# Mutating a minibinder against a Promicromonospora HEAT repeat protein

The binder covered a mostly helical surface on a HEAT repeat protein from Promicromonospora. This surface mixed aliphatic and aromatic side chains with histidines and arginines, and it included a tryptophan-bearing loop near the N-terminus.

Target sequence: MSETWGLIDRHETVERIQGGDPIVATRSLLTLTHAETDVSWLEEFLVRLAVEHRCRNVRELAVTCIGHSARINGRVSNDAVYRSLRRFLVDDRLTARALNALSDIDAFTGRHWTSAEWILLQLSAMRVRLKHGDLWFWRS

Starting minibinder, 76 residues: MDEFIEWFREKYGTNYKKVKIKSLETLIEYVEKLREVIKKTDDEETLNEALKIYDVLTYQKDKLLLERKKKKEEKQ

The binder's second helix lay against target T4, W5, R27 and L30, while its third ran from target I23 past H34, H68 and R71 to F108. All structures were computed, and every statement about binding is a prediction from a modeled interface, not a measurement. Each trial mutated the best design so far, called the parent sequence.

## 1. R35→I and D62→V

Binder R35, in helix 2, rested against target T4 and W5, and binder D62, in helix 3, against target F108. The variant was expected to be a much weaker binder. It could not be placed reliably on the target, so contacts offered no explanation.

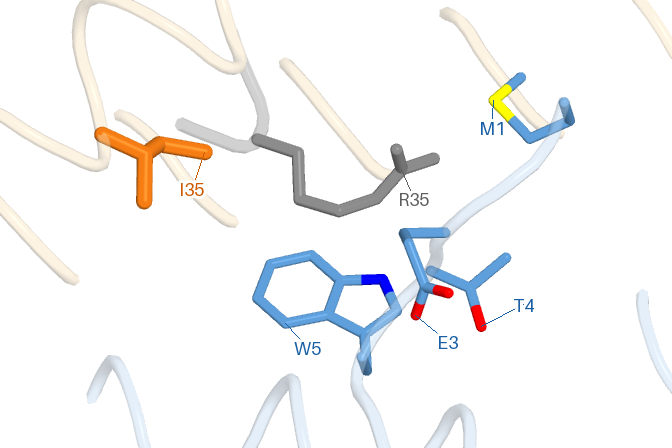
R35→I overlaid on the parent pose near target T4 and W5, with the old side chain gray, the new one orange and target residues blue. Here and below, any dashes link polar atoms that lie close in one sampled model; some don't hold up in repeat predictions, and the text doesn't count them.

## 2. R35→K and Y59→I

Binder R35 touched target T4 and W5, while Y59, in helix 3, lay against target R71 and F108. These mutations were predicted to stabilize the complex, and both entered the parent sequence.

K35 kept the W5 contact and hydrogen-bonded to the target's T4 backbone; I59 retained only target F108. Elsewhere, binder K61 gained a salt bridge to target E3, although binder D62 now sat near that like charge and binder D55 lost its bridge to target R71. A better grip on the target's loop may have outweighed these costs, but neither mutation could be credited alone.

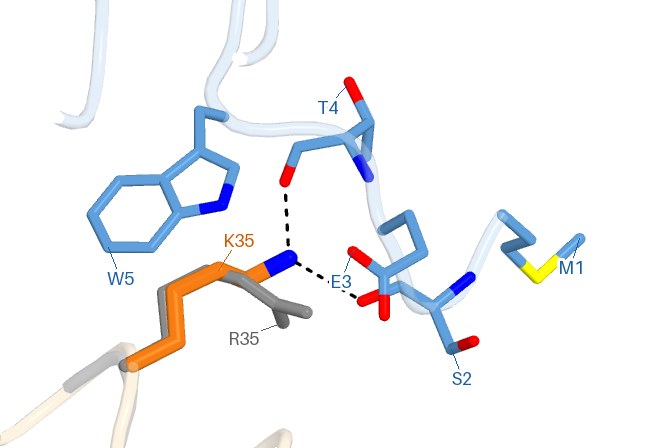
R35→K beside target E3, T4 and W5.

## 3. I38→M and D62→P

Binder I38, in helix 2, touched target W5 and made a backbone hydrogen bond to R27. Binder D62 contacted target F108 and formed a salt bridge with R71. The pair was predicted to destabilize the complex severely. The binder shifted, putting M38 on target L30 and P62 on target N100 and S103. Proline lacks the backbone NH that helices rely on and may have distorted helix 3.

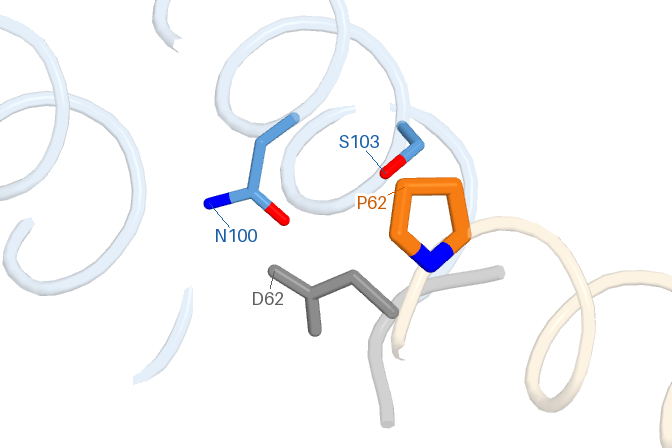
D62→P near target N100 and S103, with the parent overlaid on the new pose.

## 4. I28→E and K35→F

In helix 2, I28 had no lasting target contact, whereas K35 engaged target W5 and the T4 backbone. A far weaker binder was expected, and no dependable arrangement emerged. Phenylalanine's side chain cannot replace lysine's hydrogen bond, which may have contributed.

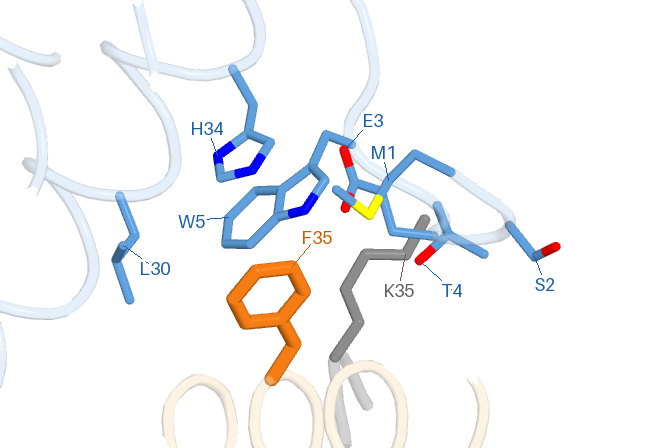
K35→F with target T4, W5, L30 and H34.

## 5. K35→R and L47→N

Binder K35, beside target T4 and W5, reverted to arginine, and L47, in helix 3 against target I23 and T26, became polar. Strong destabilization of the complex was predicted, with the binder's position unresolved. Since the starting design had accommodated arginine, losing leucine's hydrophobic packing seemed the likelier cause.

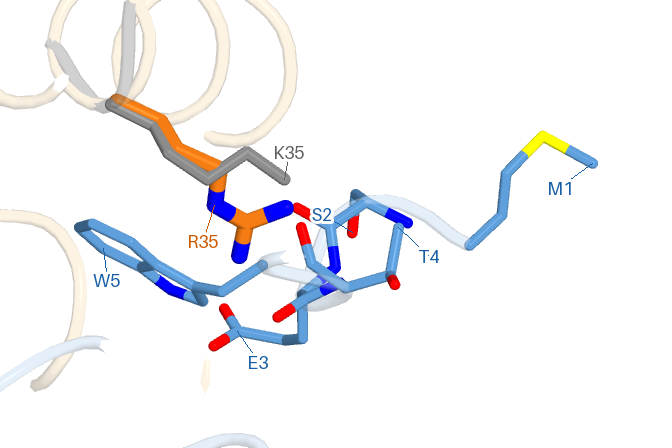
K35→R overlaid on the parent pose near target T4 and W5.

## 6. K35→L and T58→S

Binder K35 hydrogen-bonded to target T4, and T58, in helix 3, to target E3 and R71. This design was expected to be a weaker binder. L35 still touched target W5 but lost the T4 bond, while S58 kept only its bond to target R71. Binder K39 picked up a bond to T4, but binder I38 and Y54 stopped packing against W5, suggesting a looser fit around the target's loop.

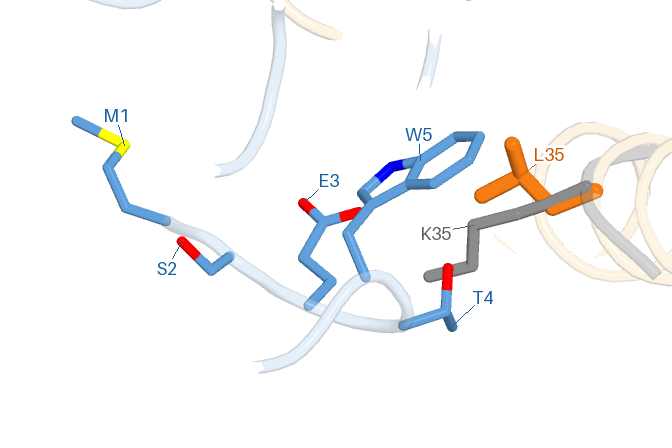
K35→L beside target T4 and W5.

## 7. K17→E and D62→P

K17 sat in a binder loop without persistent target contact; binder D62 met target R71 and F108. Together the mutations were predicted to destabilize the complex greatly. E17 stayed unengaged, and P62 again met target N100 and S103 in an altered pose. The repetition pointed toward proline as the cause.

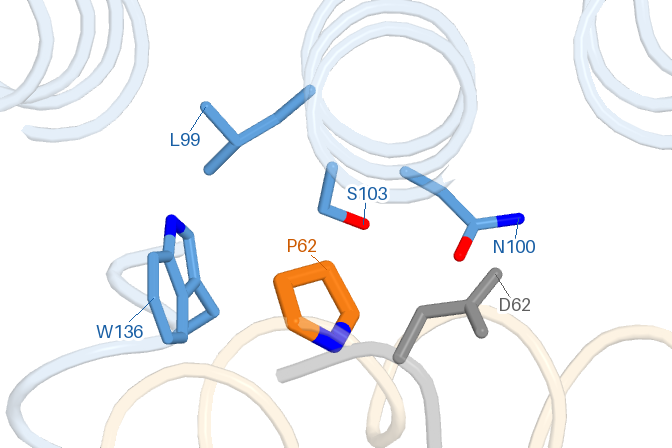
D62→P near target N100 and S103, with the parent overlaid on the new pose.

## 8. D62→R and L66→Y

In helix 3, D62 paired with target R71, and L66 grazed target A107 and F108. The result was expected to be a much weaker binder. Its placement was uncertain, though repulsion between the new arginine and target R71 was a plausible reason.

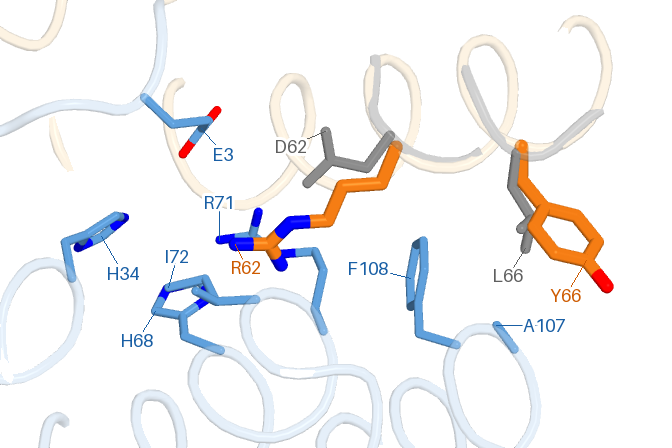
D62→R and L66→Y overlaid on the parent pose near target R71, A107 and F108.

## 9. E32→Q and T41→W

E32, in helix 2, brushed target E3, while T41, in the following loop, made a backbone hydrogen bond to target R27. Modeling predicted a heavily destabilized complex and gave no trustworthy pose. Bulky tryptophan may have crowded the loop's approach to the target.

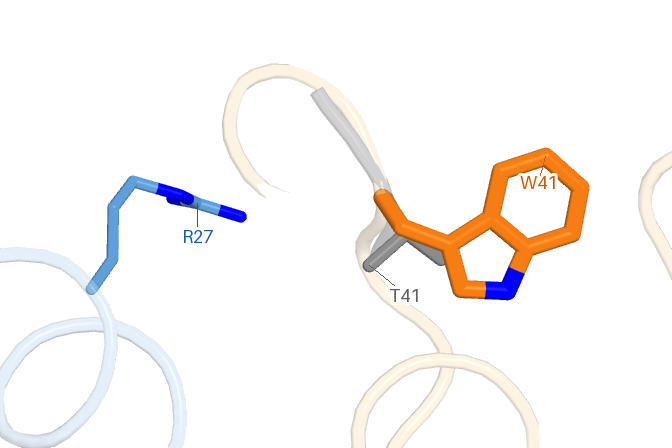
T41→W overlaid on the parent pose beside target R27.

## 10. I28→W and E44→D

Binder I28 lacked a steady partner, and E44, early in helix 3, leaned on target I23. The variant was expected to be a far weaker binder. W28 only skimmed target S2 and D44 still met target I23, so the contacts did not explain the loss.

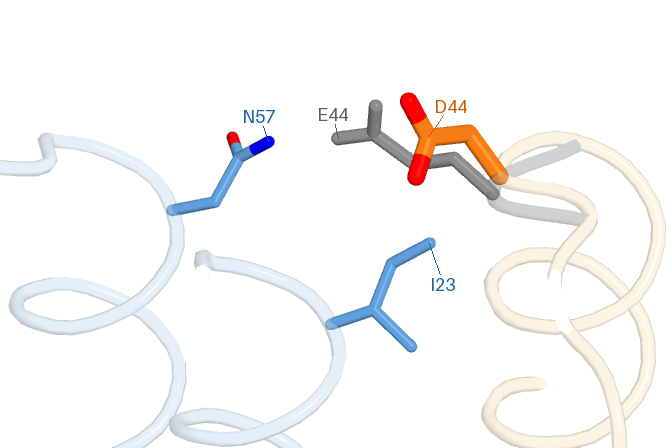
E44→D near target I23 and N57.

## 11. K35→E and K39→Y

Both helix 2 lysines touched target W5; K35 also bonded to target T4, and K39's backbone to target R27. Replacing them was predicted to destabilize the complex sharply. No clear binding mode remained, possibly because the new glutamate put negative charge near target E3.

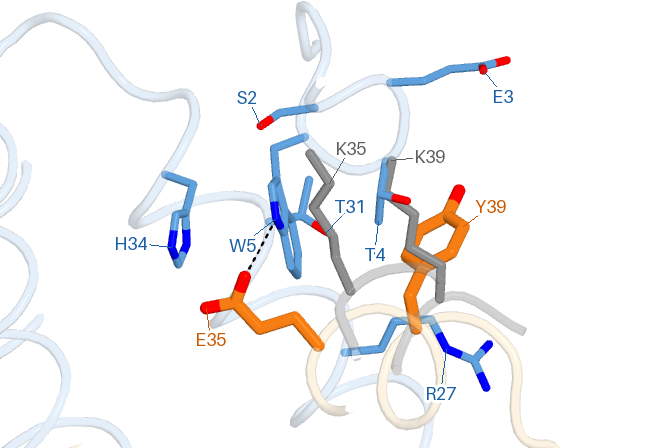
K35→E and K39→Y with target E3, T4, W5 and R27.

## 12. K40→E and L47→F

K40, in helix 2, made slight contact with target R27, and binder L47 nestled against target I23 and T26. A much weaker binder was expected. The model did not settle on a pose, but the rigid aromatic ring may have fitted poorly in leucine's place.

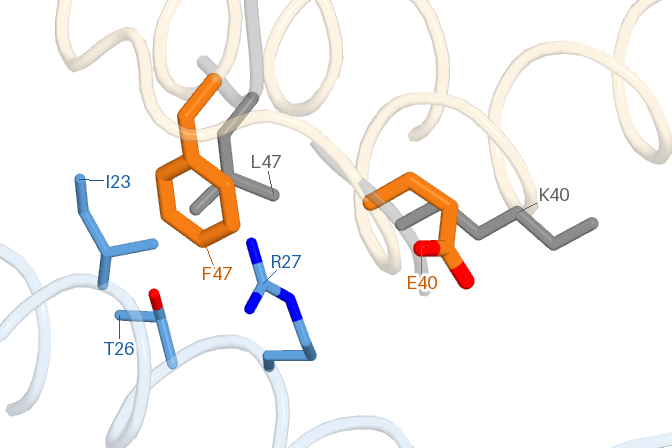
K40→E and L47→F near target I23, T26 and R27.

## 13. K39→I and D55→L

Binder K39 contacted target W5 and R27, while D55, in helix 3, hydrogen-bonded to target H68. These changes were predicted to destabilize the complex badly, leaving its geometry uncertain. Leucine cannot reproduce aspartate's hydrogen bond, and β-branched isoleucine is less suited to helices; either could have mattered.

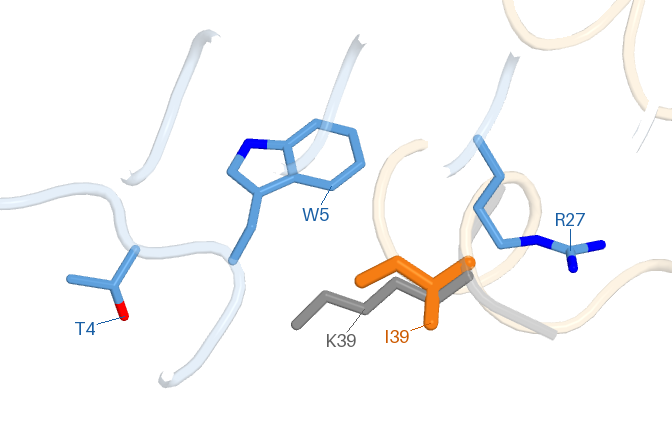
K39→I beside target T4, W5 and R27.

## 14. V31→N and E44→K

V31, in helix 2, scarcely reached target E3, and binder E44 rested on target I23. This variant was expected to be a far weaker binder. Without a reliable structure, the reason remained open, although asparagine is a poor helix former.

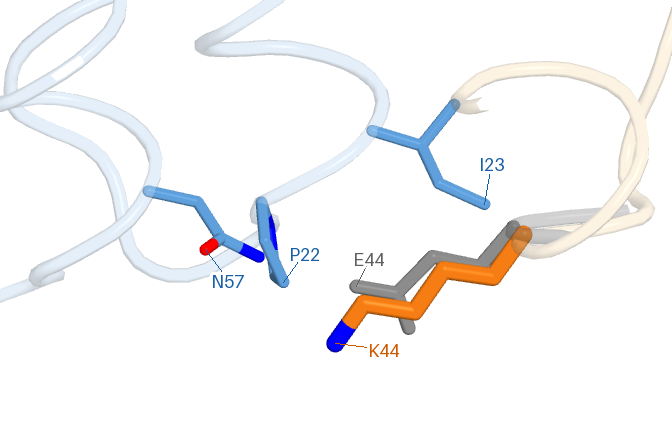
E44→K overlaid on the parent pose near target P22, I23 and N57.

## 15. K17→G and K39→L

Binder loop residue K17 had no regular target partner, while K39 lay against target W5 and bonded through its backbone to target R27. The design was expected to be a stronger binder and became the parent sequence.

L39 kept both interactions and added packing against target R27. Binder K35 gained a hydrogen bond to the target's E3 backbone, while E3 lost both its salt bridge with binder K61 and its unfavorable closeness to binder D62. Because G17 remained unengaged, leucine's fit seemed the likelier explanation, though it was not tested alone.

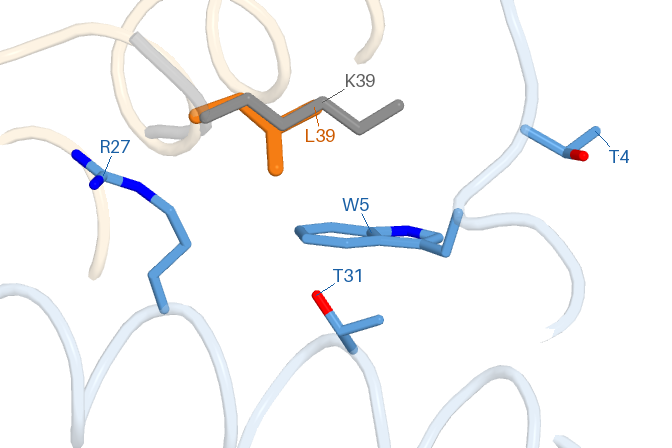
K39→L with target T4, W5, R27 and T31.

## 16. D43→F and L47→A

Binder loop residue D43 lightly touched target I23, and binder L47 covered target I23 and T26. The mutations were predicted to destabilize the complex greatly, and no convincing pose was found. Alanine was probably too small to replace leucine's packing, although F43 may also have contributed.

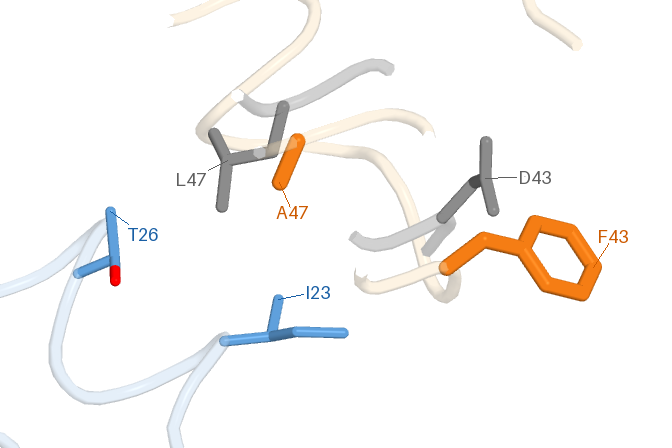
D43→F and L47→A near target I23 and T26.

## 17. E44→A and D62→E

Binder E44 met target I23, while binder D62 touched target F108 and formed a salt bridge with R71. A much weaker binder was expected. Both replacements kept their packing partners, but the salt bridge disappeared, as did binder K35's bond to target E3. Glutamate's extra carbon may have misplaced the charge, though A44 could have shared responsibility.

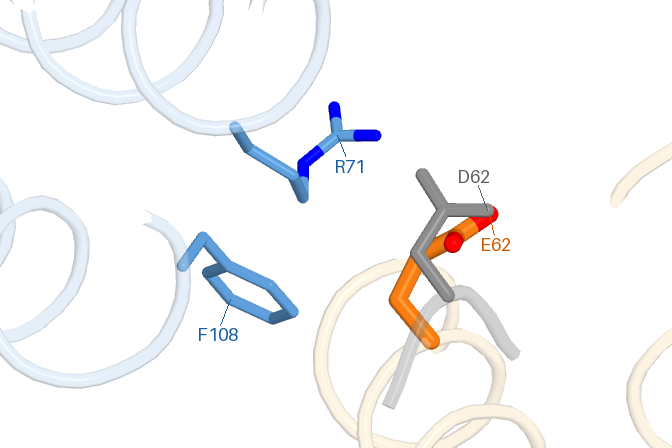
D62→E beside target R71 and F108.

## What this target wants from a binder

The best design came from trial 15 and carried K17→G, R35→K, K39→L and Y59→I. It had a confidently modeled interface and was expected to be a much stronger binder than the starting design.

Final sequence: MDEFIEWFREKYGTNYGKVKIKSLETLIEYVEKLKEVILKTDDEETLNEALKIYDVLTIQKDKLLLERKKKKEEKQ

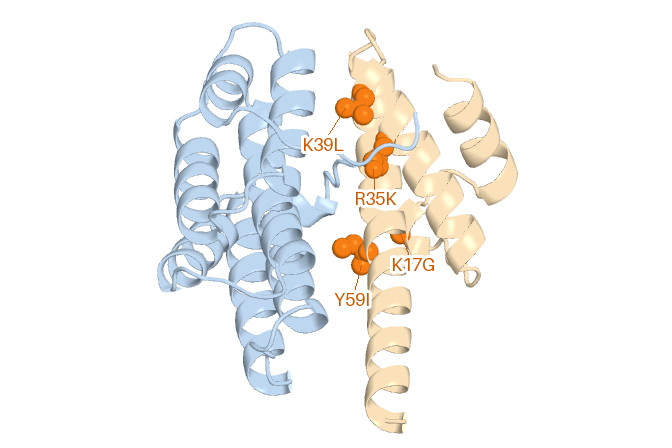
The final complex, with the target pale blue, the binder pale orange and side chains that differ from the start as orange spheres.

On helix 2, the predictions favored lysine at 35 to hydrogen-bond with the target's loop backbone, and aliphatic I38 and L39 against target W5. The backbones of binder residues 38, 39 and 41 held target R27.

On helix 3, they favored E44 against target I23, leucine at 47 against target I23 and T26, hydrophobic I59 against target F108, and a short acid, D62, paired with target R71. Binder L51, Y54 and K63 also contacted the target but were never varied.

The predictions argued against proline or positive charge at 62, hydrophobic or acidic residues at 35, and small, polar or aromatic replacements at 47. At 39, designs with isoleucine or tyrosine fared poorly, unlike the one with leucine. Because mutations always came in pairs, each of these single-position preferences remained an inference.